User: The target is a PH domain-containing protein from leotiomyceta.

Target sequence: MSIKDHNLTLLNSREDWTNWINSIEDLAVRNDVWSYCDPEGIENLVFTATKPSDSASKDTIQKYHSLQAIYDSERKKYDKVSDRIDLTVCQEFKQHYLGIHDVRGKLIALADSIQPTAKDQKQNVRSEFESLRRALSTPVSINGSAAGLLSLTTLNVTR

Starting minibinder: SSEEEEIIKEKAKKLKKGLKKFKKNLDEFEEELDEEEDPDSEEVIDNKENVKIMKELYEMIKEKFEKYGALVLIELIVILNRLKRLLKIIKQ

This is the structural model for those sequences.
Amino acid sequence: MSIKDHNLTLLNSREDWTNWINSIEDLAVRNDVWSYCDPEGIENLVFTATKPSDSASKDTIQKYHSLQAIYDSERKKYDKVSDRIDLTVCQEFKQHYLGIHDVRGKLIALADSIQPTAKDQKQNVRSEFESLRRALSTPVSINGSAAGLLSLTTLNVTR
Amino acid sequence: SSEEEEIIKEKAKKLKKGLKKFKKNLDEFEEELDEEEDPDSEEVIDNKENVKIMKELYEMIKEKFEKYGALVLIELIVILNRLKRLLKIIKQ
């Protein structure tokens, strides 16, 4: 069996933009880090807890380390998105974010340089709507485990 | 489990907040279109149709969430984010 790297959505041309940005957003949403990555957002992934003094209680010191562990976990997820961008953007296009290290900054720089014109994007809007309509109309397969989850949230009001 | 239920509740809250904000932005854009000086322009007519389609997709998201709940939360958040980006493209 061959390597499955061929399934990645690549950014090799301007025509790849819509599919590529959708794939990056999908990854960031699934990892719960899109709020740090969104070009239109303002939230930053930062560690804001103040290091306690050496004389602080053990409970205070342990809380600080727990916050640090949460941050490290979120940072790993954020780094997956950053690494995916670097893996999928061709070498020529990487020049647009030279020296930029945050995902939001990379996405802004790429959008400013590669994103199709507003006219071209508007021409594709109806096709994008139909893609979303098809996704929304697709039934979800339900198995025994899924049926249990659905019963927690629904009433059998129809017969 | 209790942990899984809390994660589900948090994602559902994100989706509901996002839907409310998107609907507000869509309604505001529709109002802007209704105030245009040339209601017969090709762009205004096309964008009113785009608003209609986006309202339909908005309702489909709500309906799918009601039907499938937790099974579709991530999918619907992604779809909603794509809709928000399309609204920005249309407004350009």

Advisor: All structures and effects on binding here are a prediction model's estimates, presumably reasonable but not measured.

User: The first trial is N81→K, in the binder's third helix. N81 lies against the target's E25 and hydrogen-bonds to it. What happens?

Advisor: Predicted binding is essentially unchanged, so the starting design remains the template for further mutations. K81 rests against target E25, V29 and W34, but the hydrogen bond disappears, as does the salt bridge from binder K14 to target D32. Gains and losses may cancel.

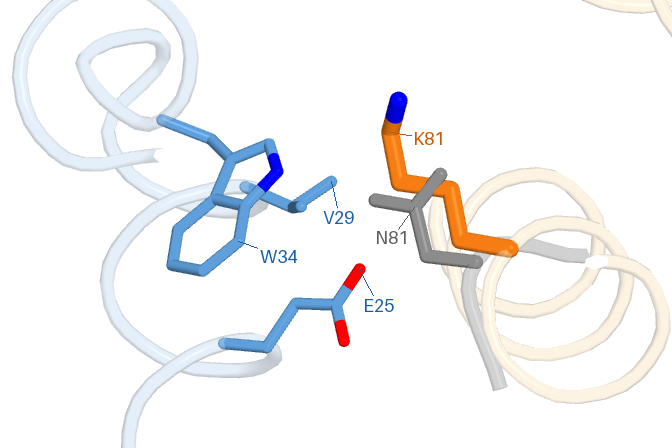
N81→K, with the old side chain in gray, the new one in orange, and target E25, V29 and W34 in blue. Throughout, dashed lines are the polar contacts of just the one model drawn; the text counts only contacts that most of the models share.

User: What about N81→D together with I90→N? N81 has that bond to target E25, and I90, at the end of the same helix, touches target V125.

Advisor: The pair ranks lower and is dropped. D81 puts a negative charge beside the target's acidic E25, while N90 only grazes target K122, V125 and F129. Charge repulsion and lost hydrophobic packing are both plausible causes, and this trial cannot separate them.

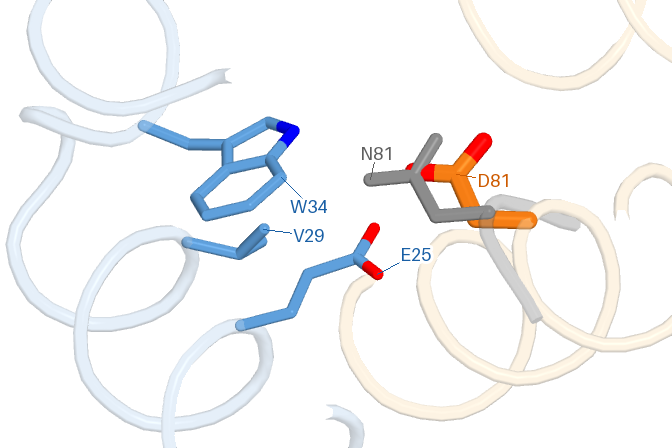
N81→D beside target E25, V29 and W34.

User: Binder E75, also in helix 3, makes only faint contact with target A135. How does E75→D fare?

Advisor: Predicted affinity is higher, and this variant becomes the template. D75 forms a salt bridge with target R30, and binder R82 gains one with target D26. Both acids carry the same charge, so the likely difference is geometry: the shorter side chain seems to place its carboxylate better for the arginine.

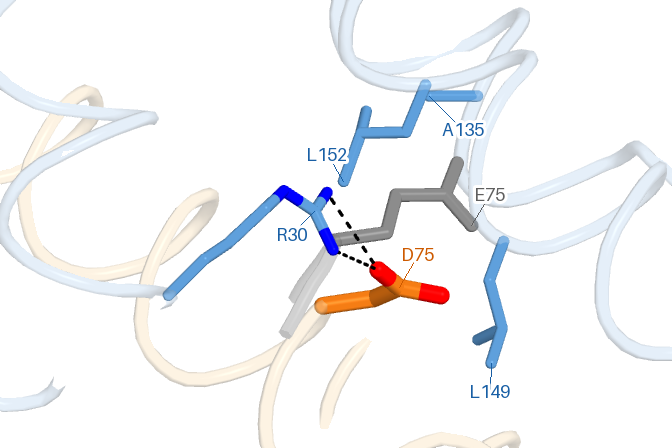
E75→D with target R30, A135, L149 and L152.

User: And D75→Q, replacing the aspartate that pairs with target R30?

Advisor: This mutation is expected to reduce affinity, so D75 stays. Q75 just brushes target A135, as glutamate did, and both new salt bridges vanish. Glutamine has glutamate's length without its charge, which supports the idea that this site suits a short acid.

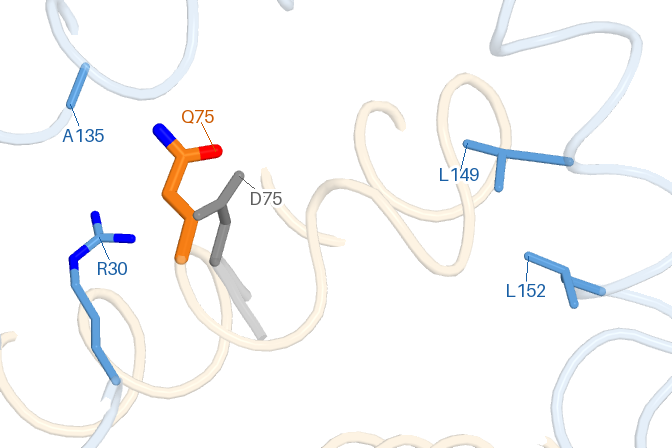
D75→Q among target R30, A135, L149 and L152.

User: In this template, binder N81 still hydrogen-bonds to target E25. What does N81→H do?

Advisor: Predicted binding is improved, and H81 joins D75 in the template. The ring sits against target V29. Elsewhere, binder V78 gains contact with target R30 and binder R82 bridges to target E128. A compact ring may help the helix settle here. Touching V29 is unlikely to be the whole reason, since lysine does so without benefit.

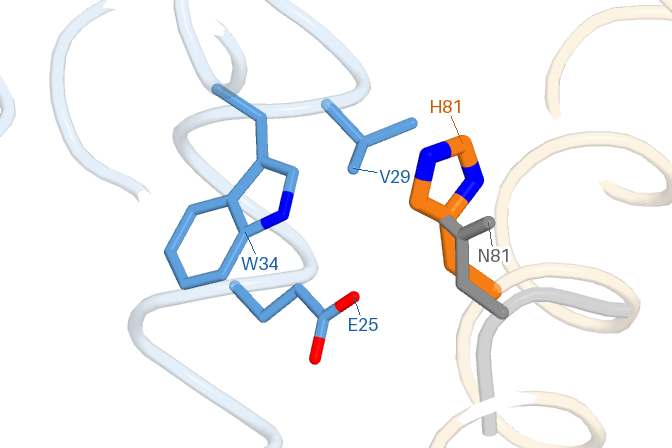
N81→H near target E25, V29 and W34.

User: Binder V72, early in helix 3, leans on target V140. How does V72→I compare?

Advisor: It ranks about level, and the template keeps valine. I72 holds the contact with target V140 and also reaches target L149, but the added hydrophobic contact apparently contributes little.

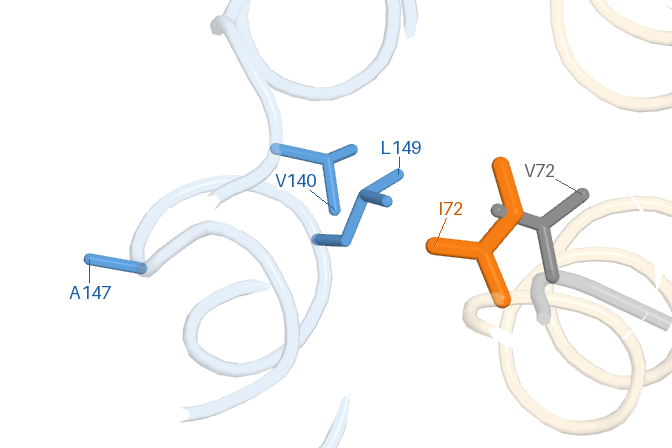
V72→I with target V140, A147 and L149.

User: What follows from H81→K, given that the histidine rests on target V29?

Advisor: Predicted affinity is lower, so H81 is retained. K81 lies along target E25, V29 and W34 without forming a salt bridge, and binder K88 loses its packing against target E40. A flexible chain may fit this spot less well than a ring. That agrees with lysine earlier doing no better than asparagine.

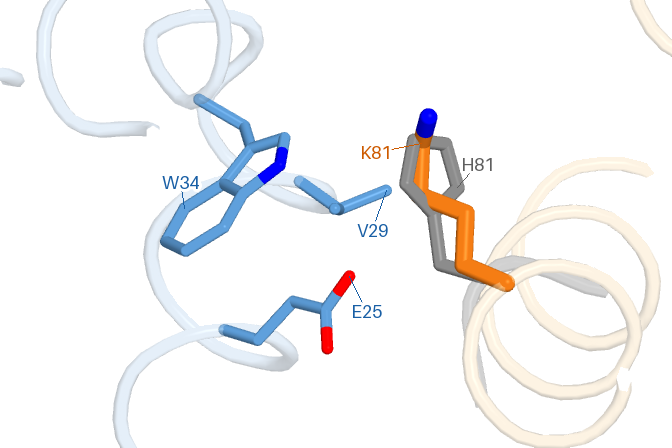
H81→K beside target E25, V29 and W34.

User: The next trial combines Y68→N and R85→K. Y68, in helix 2, touches target V140, and R85, in helix 3, forms a salt bridge with target E25. What is the result?

Advisor: Together they are expected to enhance affinity, and both enter the template. N68 still touches target V140. K85 keeps the salt bridge, packs against target E25 and hydrogen-bonds to target N22. Lysine may fit this polar patch more closely, but neither mutation is tested alone, so the credit belongs to the pair.

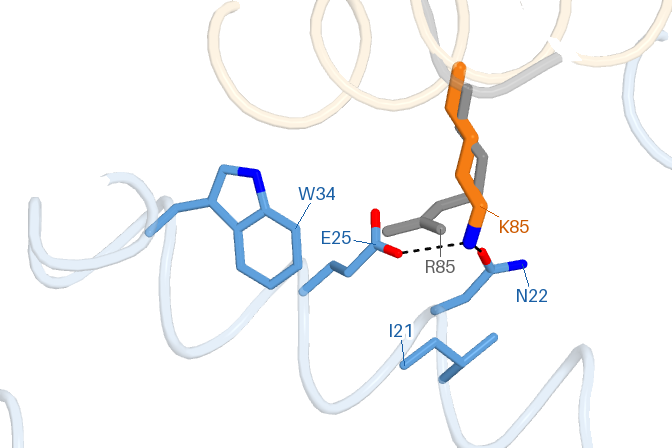
R85→K with target I21, N22, E25 and W34.

User: Binder I74, in helix 3, lies against target R30. Does I74→T matter?

Advisor: Predicted binding is about the same, and I74 stays. Threonine also contacts target R30, although the salt bridge from binder K11 to target D32 is lost. A smaller, more polar branched residue seems adequate beside this arginine.

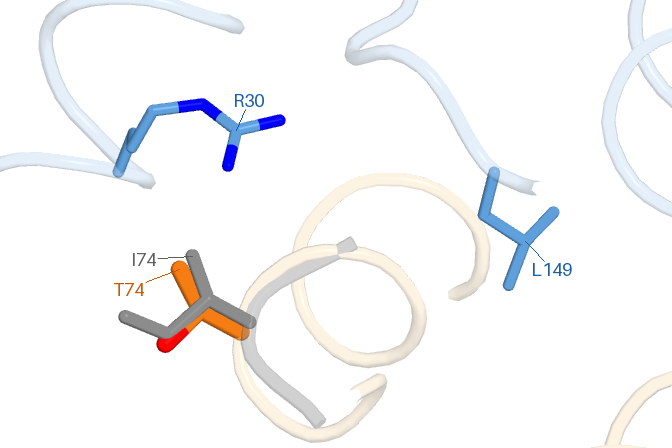
I74→T near target R30 and L149.

User: What about D75→E with H81→N? In the current template, D75 bridges to target R30 and touches L150, while H81 hydrogen-bonds to target E25 and sits against V29 and W34.

Advisor: Predicted affinity is far lower, and neither is kept. E75 loses the bridge and only skims target A135. N81 preserves the hydrogen bond but gives up the ring's packing, and binder V78 and I79 lose their contacts with target R30 and L152, respectively. This undoes two mutations that each helped singly, so both probably contribute.

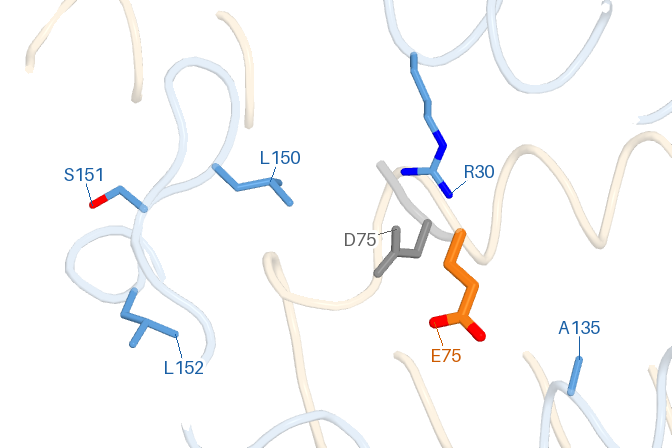
D75→E with target R30, A135, L150 and L152.

User: Near the end of helix 3, binder I89 contacts target Q121 and K122. How does I89→V rank?

Advisor: Roughly equal to the template, which keeps I89. Valine holds both contacts and adds target V125, while binder V72 loses touch with target V140. The smaller branched side chain appears to do much the same job.

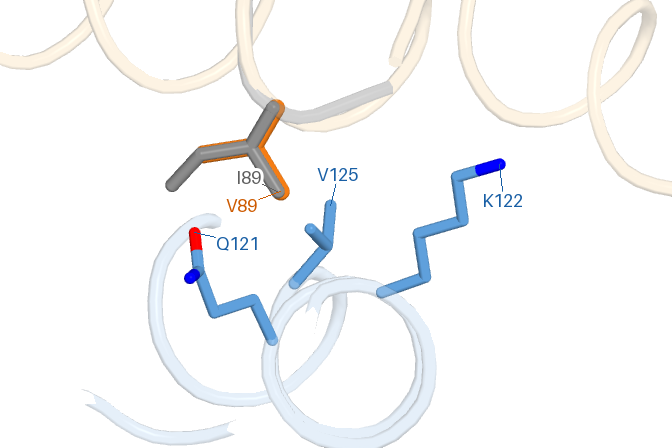
I89→V beside target Q121, K122 and V125.

User: Binder E56, in helix 2, has a salt bridge to target R133. What happens with E56→Q?

Advisor: Predicted affinity hardly moves, and E56 remains. Q56 hydrogen-bonds to the same arginine, which may make up for the lost charge pair. Unlike binder position 75, this site seems content with a neutral polar group.

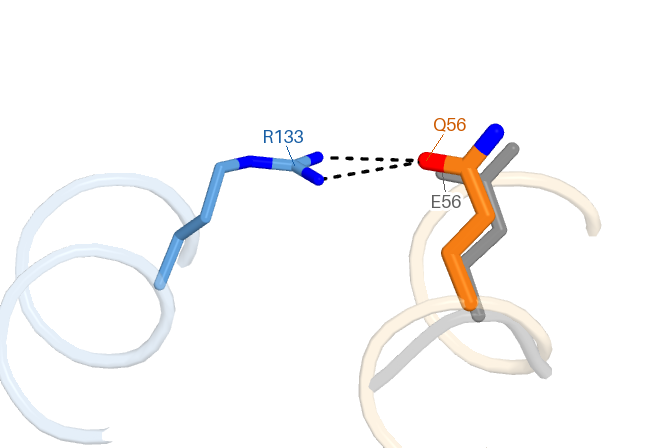
E56→Q with target R133.

User: Binder L76, in helix 3, only grazes target L136. What does L76→R bring?

Advisor: Predicted binding is effectively unchanged, so the mutation is not carried forward. R76 likewise makes only marginal contact with target L136, which may explain the tolerance. Binder K64 loses its hydrogen bonds to the target backbone at L136 and T138, with no evident net cost.

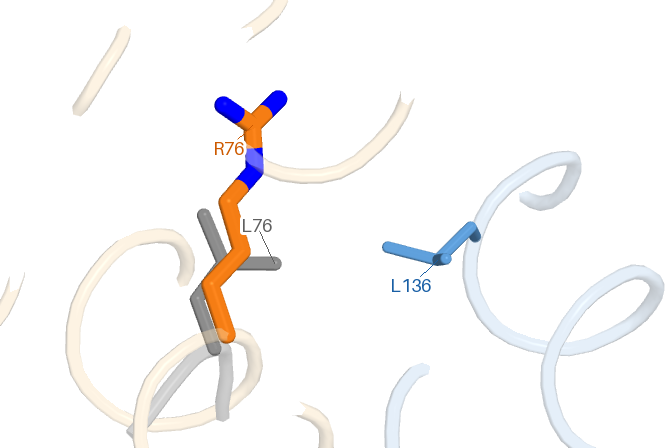
L76→R near target L136.

User: And M54→Y, in helix 2, where the methionine lies against target F129?

Advisor: Predicted binding is reduced, and M54 stays. Y54 still contacts target F129, but binder I90 no longer does. The rigid, bulkier tyrosine may disturb the way several binder side chains share that phenylalanine, whereas methionine can bend to fit.

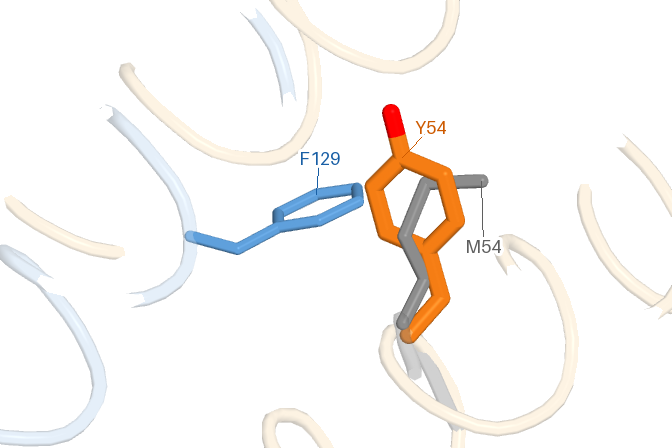
M54→Y beside target F129.

User: Binder N68 touches target V140. How does N68→H do?

Advisor: It ranks alongside the template, which retains N68. Histidine touches target V140 too, while binder I79 loses contact with target L152. Tyrosine, asparagine and histidine all reach that valine, so the contact seems to need no particular chemistry.

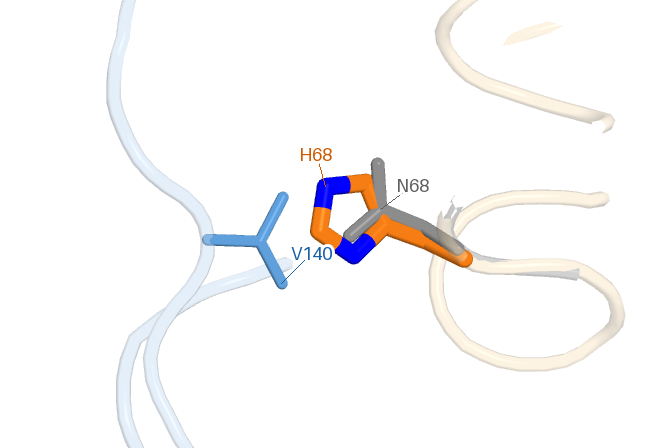
N68→H with target V140.

User: Suppose N68→M comes with I89→W. N68 contacts target V140, and I89 contacts target Q121 and K122. What then?

Advisor: The combination is expected to reduce affinity and is set aside. M68 stays on target V140, but binder V72 loses its contact there. W89 keeps target Q121 and loses K122. Tryptophan may be too bulky for its site, or methionine may displace its neighbor; the trial isolates neither.

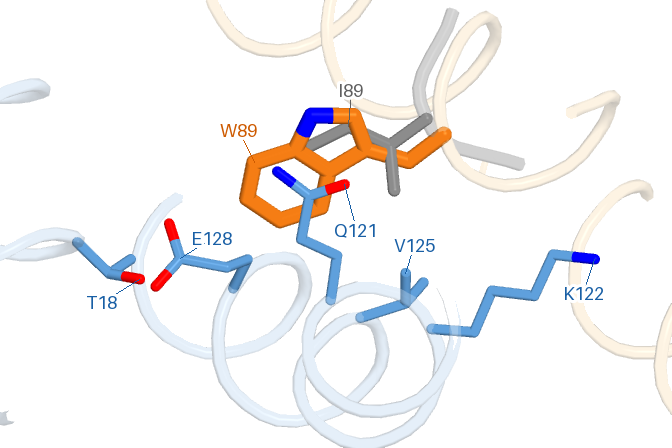
I89→W among target T18, Q121, K122, V125 and E128.

User: What about L76→S, at the leucine that just brushes target L136?

Advisor: There is no real shift in predicted binding, and L76 remains. Serine makes no consistent contact with the target. With leucine, arginine and serine ranking alike, this position probably adds little to the interface.

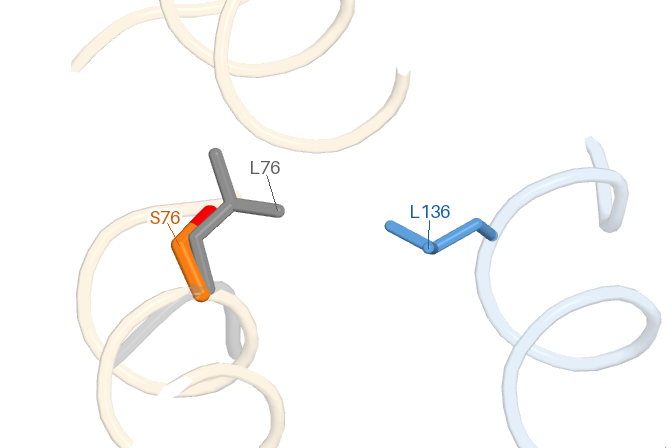
L76→S near target L136.

User: Binder L71, early in helix 3, has no stable target contact in this template. What does L71→A do?

Advisor: Predicted affinity stays about where it is, and the template keeps L71. A71 touches target G144, and binder I89 gains contact with target V125. The leucine presumably has little to lose here, and the new contacts seem to offer little in return.

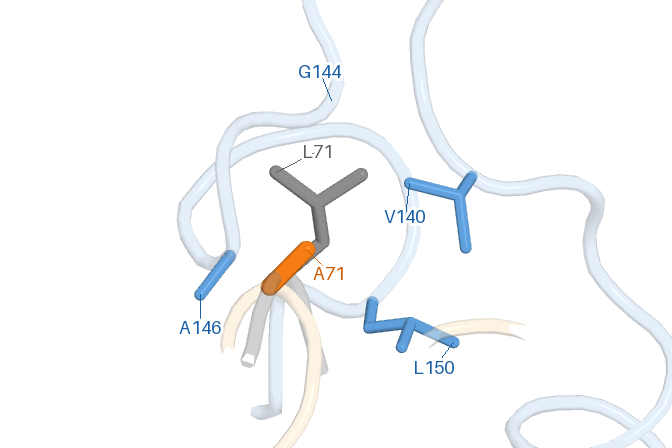
L71→A with target V140, G144, A146 and L150.

User: Which design is best overall?

Advisor: The template carrying Y68→N, E75→D, N81→H and R85→K ranks far higher than the start, and its interface is predicted with confidence.

Its sequence is: SSEEEEIIKEKAKKLKKGLKKFKKNLDEFEEELDEEEDPDSEEVIDNKENVKIMKELYEMIKEKFEKNGALVLIDLIVILHRLKKLLKIIKQ

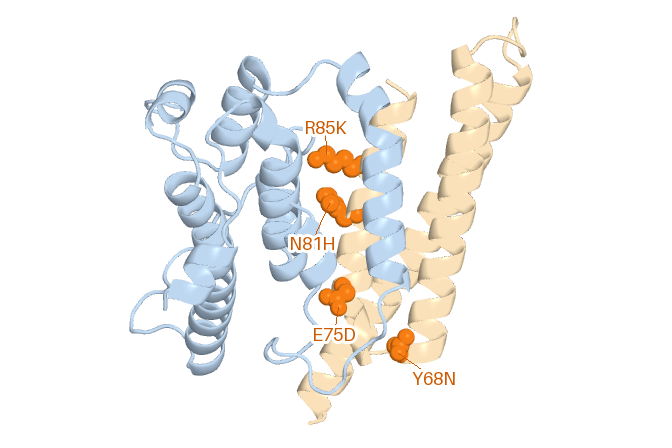
The whole final complex, with the target in pale blue, the binder in pale orange and the side chains that differ from the start as orange spheres.

User: What does this target want from a binder?

Advisor: The predictions favor a third helix matched closely to the target stretch from N22 to W34. The clearest preferences are a short acid at binder position 75, pairing with target R30, and histidine at 81, hydrogen-bonding to target E25 while lying against V29 and W34. Lysine at binder position 85, facing target N22 and E25, is favored in combination with asparagine at 68.

The modelled interface also has a hydrophobic center, where binder I53, M54, L57, M60, I61, I79, L83, L86 and I90 cover target F129, L132 and L136. Around it, binder D46 pairs with target R126, and binder R82 with target D26. Most of these positions are not varied, so their roles are inferred from contacts alone, though flexible methionine is preferred to tyrosine at 54.

Other binder positions allow more latitude: glutamate or glutamine at 56, valine or isoleucine at 72 and 89, isoleucine or threonine at 74, and quite different side chains at 71 and 76.

The predictions argue against glutamate or glutamine at binder position 75, asparagine or lysine in place of H81, and tyrosine at 54. They also disfavor D81 with N90, and M68 with W89, though only as pairs. Overall, they favor side chains whose length and shape suit the site, since a complementary charge or an extra contact is often not enough.